The target is a sulfotransferase family protein from Rhodobacterales. Its site combines a largely hydrophobic patch of helix and loop with charged side chains nearby.

Target sequence: MPLAEIAGKRIFFAHIPKTGGSSLEAWMAEAGRLHWRGRKPLAGMRCTPQHMEAALYAPLLEKEPPNAAFAVIRAPEARLVSEYRYRRAQVRRKGAREMPPFGRWVKRAFRLYGEDPYFLDNHIRPQAHFVQEGMTLFRYEDGLDPVFDWLEELTGKHDLDRPHKLRRPGRVEVDDATRQAIAEFYAEDAALWGSLGYAGA

The starting design is a helical minibinder of 75 residues: MKELIKEIFEKYKSKTIEEMFKDIEKFADAKKLEKLLKEVEKALEIVKNNEKLRAAVILYYLILQDVYDDVKKKN

Backbone model:
Amino acid sequence: MPLAEIAGKRIFFAHIPKTGGSSLEAWMAEAGRLHWRGRKPLAGMRCTPQHMEAALYAPLLEKEPPNAAFAVIRAPEARLVSEYRYRRAQVRRKGAREMPPFGRWVKRAFRLYGEDPYFLDNHIRPQAHFVQEGMTLFRYEDGLDPVFDWLEELTGKHDLDRPHKLRRPGRVEVDDATRQAIAEFYAEDAALWGSLGYAGA
Amino acid sequence: MKELIKEIFEKYKSKTIEEMFKDIEKFADAKKLEKLLKEVEKALEIVKNNEKLRAAVILYYLILQDVYDDVKKKN
């Protein structure tokens, strides 16, 4: 989990996979110092430090509370489609067998999550497991400018470029059965995402 | 290994993150830090089901990694 030190403020970022976190980490690293970005899975933790869920990071925050903590929440189906696109691109780059169709991949991913909730370095885990009460939450679909505005106000850092990360294109077919399975599996995330207003609400 | 875990937990209870960082910086070089990172990873596997010990070992690992990265930049 990235912890930033910017202009004397300690800011904790619960980096939920596939919610725009790379752009935010790039900004925070330019604005100050960014810690705990490790991308090596640790056997006893079962995930990377970057993608710890709240059960792992909460005691660390209790030891030394940050000045602020935040996360970005994404519509659950879009987040899972983004994960599939990422995995599909990796497979194609390595010249391996083609990925199964999205619906079959989802069914397998949810089964494997049931066997191991850390499957794919917490990338399948519901977003609700990454957040704590009292965190500032943003909606990915509102764009990242509200997040950058909030960080600038908190830190006084106003003259930095806002990084933009290219999305990988590609069609992903989502049939009705798959859409319903995703909605059921991520019901908590859908409620969480739906509880967030857009900017100005 | 029990001795290492006990030492890590005592530091976790008694020191700030900044103090732990400074203590590790005083005596560390890249080779010593690489060895210690491997030992702490083993310790994490041992304590993975104990929330308090796990938190202490995770934090210690994170600080070690930060110091190691700093040492690598200077070399």

All structures and effects on binding are computed estimates, untested by experiment. Each variant is made from the incumbent, the best design so far, and compared with it.

The first variant combines E to I at position 41 with A to I at position 55. Binder E41, in helix 3, forms a salt bridge with target K40 and touches L42, while binder A55 rests against target P59. The prediction is essentially unchanged, so neither mutation is kept. The pose shifts, with I41 meeting target A43 and I55 reaching target P59 and L60. New contacts may offset the lost bridge.

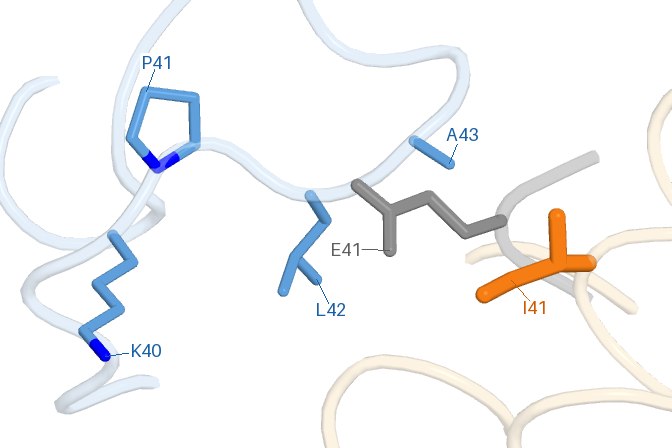
E to I at position 41, with the old side chain gray, the new one orange, and target K40, L42 and A43 blue. These views use one predicted model apiece and draw its polar contacts as dashes; only those that persist from model to model count as bonds in the text.

E to M at position 41 comes with R to I at position 54, replacing the partners of target K40 and L56, respectively. This variant is a poorer predicted binder. M41 only grazes target A43, and I54 finds no lasting partner, so either loss could be responsible.

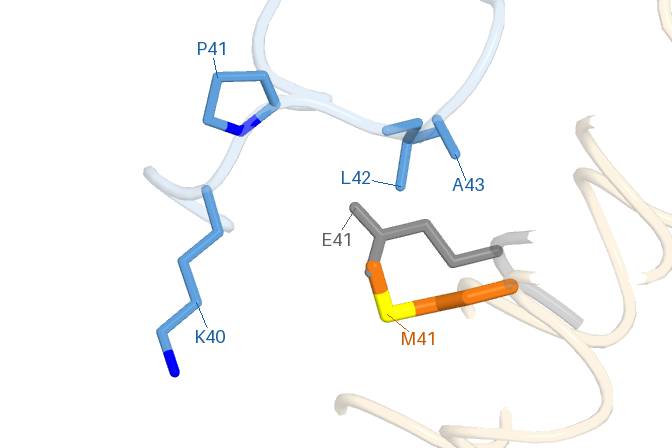
E to M at position 41, beside target K40, L42 and A43.

L to F at position 59 alters a helix 4 leucine lying against target W36, L60 and K63. The mutation is predicted to be tolerated, without gain, and is set aside. The ring keeps L60 and K63 but exchanges W36 for E64, apparently an even trade.

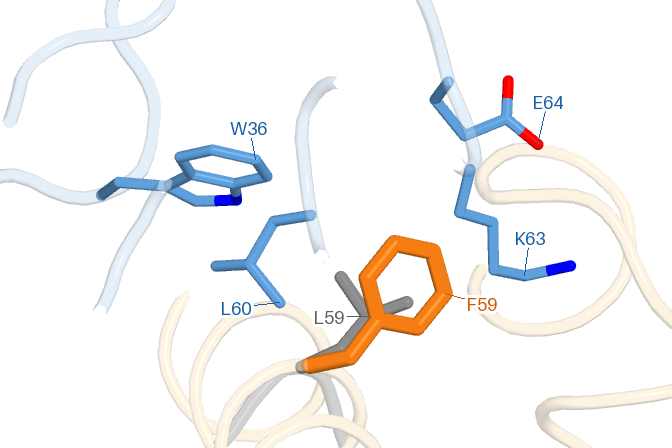
L to F at position 59, among target W36, L60, K63 and E64.

In helix 1, Y to Q at position 12 replaces a tyrosine that hydrogen bonds to the backbone of target P59 and leans on target K63. The variant comes out level, and the incumbent stays. Q12 retains only a backbone hydrogen bond to K63, suggesting that the ring and its hydroxyl are dispensable.

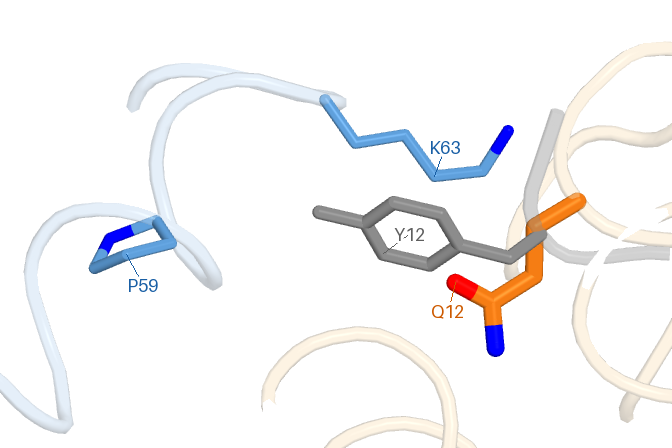
Y to Q at position 12, with target P59 and K63.

R to K at position 54 shortens the side chain resting on target L56 while preserving its charge. The calculation disfavors it. Lysine merely brushes target G44 and L56, and binder E41 loses its salt bridge. Arginine's reach and shape probably matter more here than charge alone.

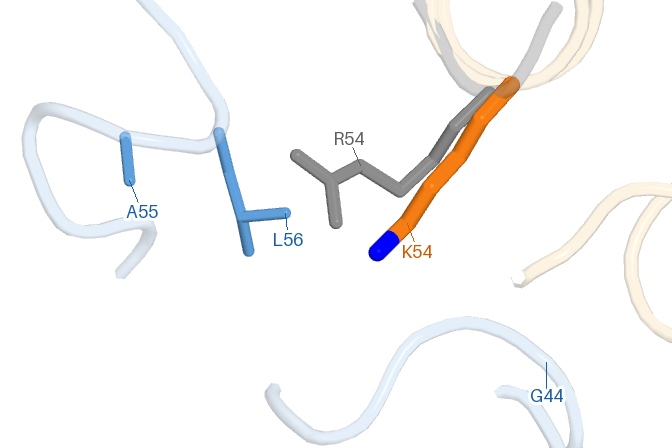
R to K at position 54, near target G44, A55 and L56.

I to M at position 17 changes a helix 2 residue that touches target E64 and makes a backbone hydrogen bond to it. This variant comes out ahead in the prediction and becomes the incumbent. M17 preserves those contacts and also reaches target W36, so the benefit may come from a longer, flexible side chain engaging more of the site.

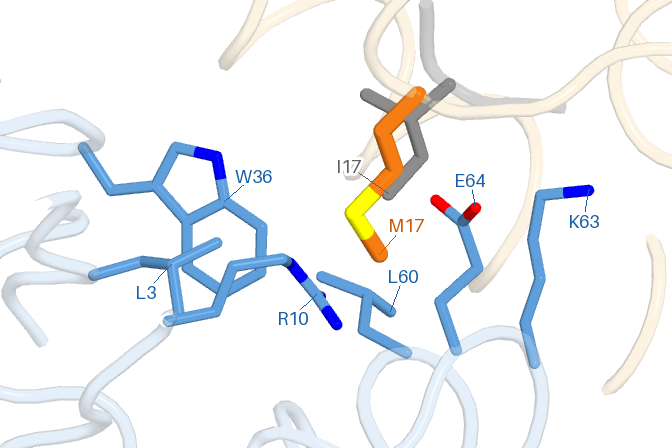
I to M at position 17, with target R10, W36, K63 and E64.

With M17 carried forward, K to S at position 48 trims a loop residue lying against target G44. Predicted binding is about the same, and lysine stays. Serine still meets G44, which suggests that this contact needs neither length nor positive charge.

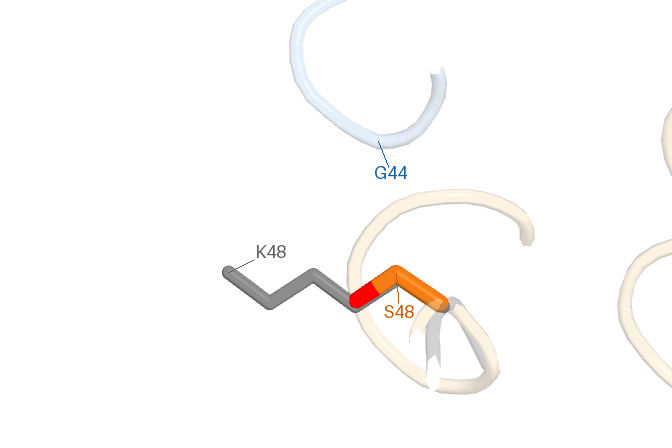
K to S at position 48, next to target G44.

A to M at position 55 is paired with D to G at position 70. The alanine touches target P59, and the aspartate forms a salt bridge with target R33. Together the mutations are predicted to be severely damaging. M55 adds target L60, but G70 has no stable contact, and binder E41 loses target K40 and L42. Losing the R33 bridge, loosening helix 4 with glycine or adding bulk at position 55 could each contribute.

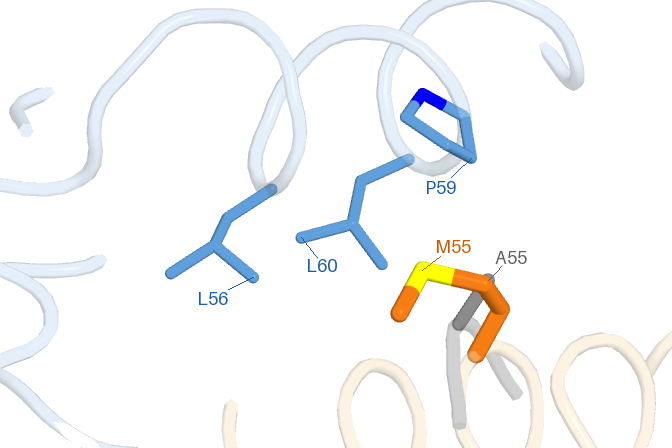
A to M at position 55, alongside target L56, P59 and L60.

I to D at position 58 puts a charge where isoleucine sits against target M45. The variant falls far behind in the prediction. D58 still touches M45, but binder M17 loses target W36 and binder E41 loses its bridge. The likely cost is stripping water from a carboxylate in hydrophobic surroundings that offer no compensating charge.

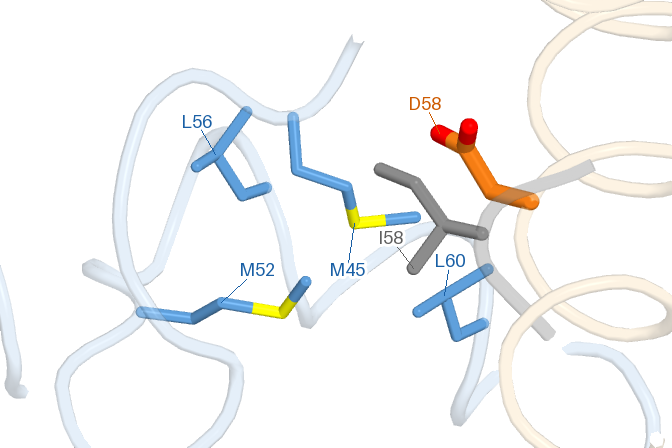
I to D at position 58, among target M45, M52, L56 and L60.

One helical turn along, L to A at position 62 shrinks the residue nestled against target W36 and P49. The result is a poorer predicted binder. Alanine keeps both neighbors, while binder D66 moves its hydrogen bonding from target H35 to R37. A methyl group presumably fills the space less well than leucine.

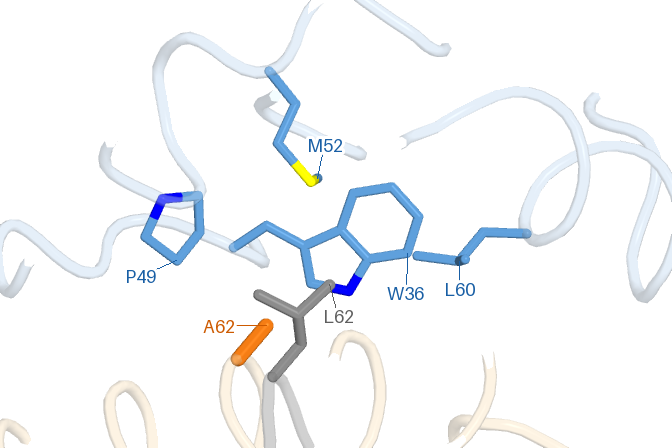
L to A at position 62, with target W36, P49, M52 and L60.

Y to H at position 12 accompanies E to D at position 45. In the incumbent, Y12 contacts target K63, and E45 hydrogen bonds to the backbone of target G44. The calculation shows no clear preference, so neither mutation is adopted. Histidine maintains the K63 contacts, whereas the shorter D45 only skims target A43 and G44. Binder M17 also loses target W36, so neither that contact nor the G44 bond appears essential.

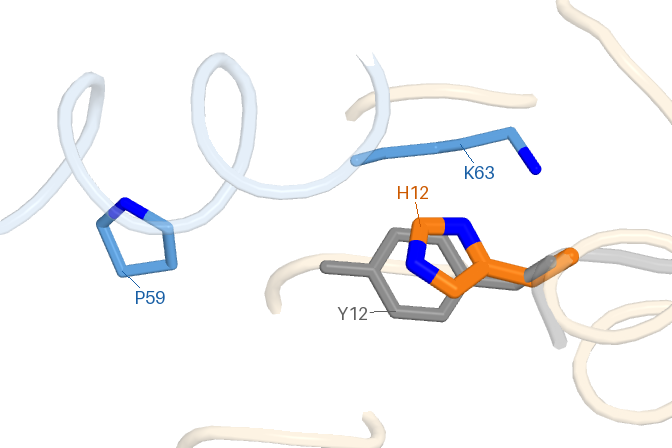
Y to H at position 12, beside target P59 and K63.

Y to L at position 61 replaces an aromatic ring that lies against target L42. This mutation is disfavored by the calculation. Leucine still reaches L42, but binder E41 and K48 lose contacts with the same target loop. The larger tyrosine may help seat that loop against the binder.

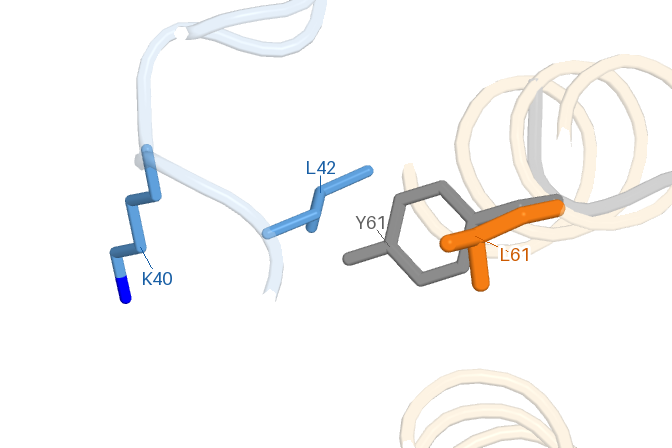
Y to L at position 61, near target K40 and L42.

T to Q at position 16 changes a loop residue that scarcely reaches target E64. The variant is a much poorer predicted binder. Q16 has no persistent target contact, and binder L59 loses target L60 and K63. The contacts at position 16 do not explain so large an effect; threonine may instead help organize the start of helix 2.

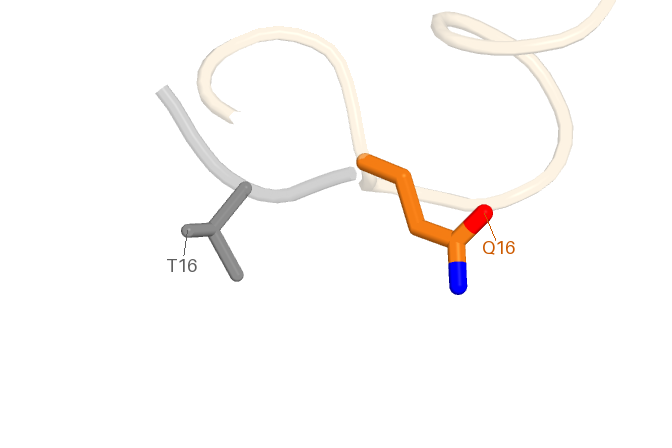
T to Q at position 16, with the old binder laid onto the new pose and no target residue close enough to draw.

K to R at position 15 is combined with L to H at position 62. The lysine makes a backbone hydrogen bond to target K63, and the leucine touches target W36 and P49. The pair comes out behind in the prediction, although both new residues keep those contacts. Polar histidine may suit the hydrophobic patch poorly, in keeping with the alanine result, but its effect cannot be separated from that of R15.

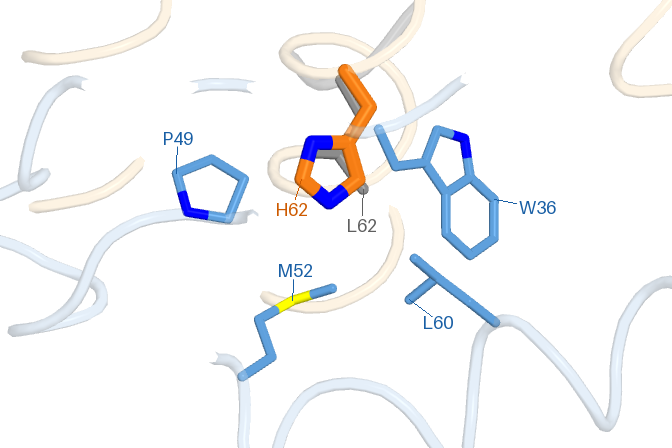
L to H at position 62, among target W36, P49, M52 and L60.

Y to F at position 12 comes with M to D at position 17. The tyrosine contacts target K63, and the methionine meets target W36 and E64. The calculation favors this variant, which becomes the incumbent. F12 still leans on K63, without the backbone hydrogen bond. D17 gives up W36 but forms salt bridges with target R10 and K63 while keeping its E64 contacts. Those bridges plausibly outweigh repulsion from the negative E64, although neither mutation is tested alone.

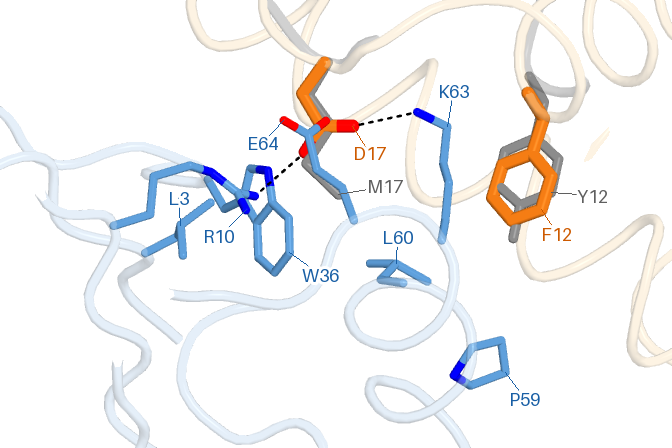
M to D at position 17 and Y to F at position 12, with target R10, W36, P59, K63 and E64.

This incumbent, carrying F12 and D17, is the best design overall. It is a far better predicted binder than the start, and its interface is modeled with confidence.

Final sequence: MKELIKEIFEKFKSKTDEEMFKDIEKFADAKKLEKLLKEVEKALEIVKNNEKLRAAVILYYLILQDVYDDVKKKN

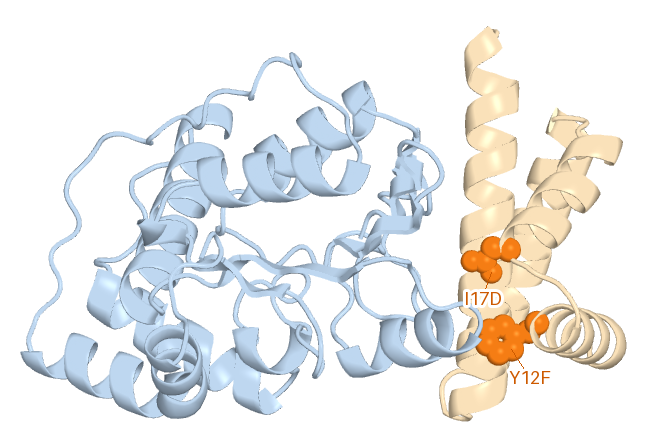
The whole final complex, with the target pale blue, the binder pale orange and the side chains that differ from the start as orange spheres.

The predictions favor a binder whose helix 4 presents a hydrophobic face: I58 against target M45, Y61 against target L42, and L62 against target W36 and P49, with leucine or phenylalanine at position 59. Around that face, they favor arginine at position 54 and threonine at position 16. The best model also places acidic side chains opposite the target's basic ones, with binder D17, accompanied by F12, near target R10 and K63, and binder D70 near target R33 and R37. Binder positions 12, 45 and 48 appear more permissive. The changes to avoid are a negative charge at position 58, a smaller side chain at 54, 61 or 62, and glutamine at 16. Histidine at 62 and glycine at 70 are also suspect, though only on the evidence of paired mutations.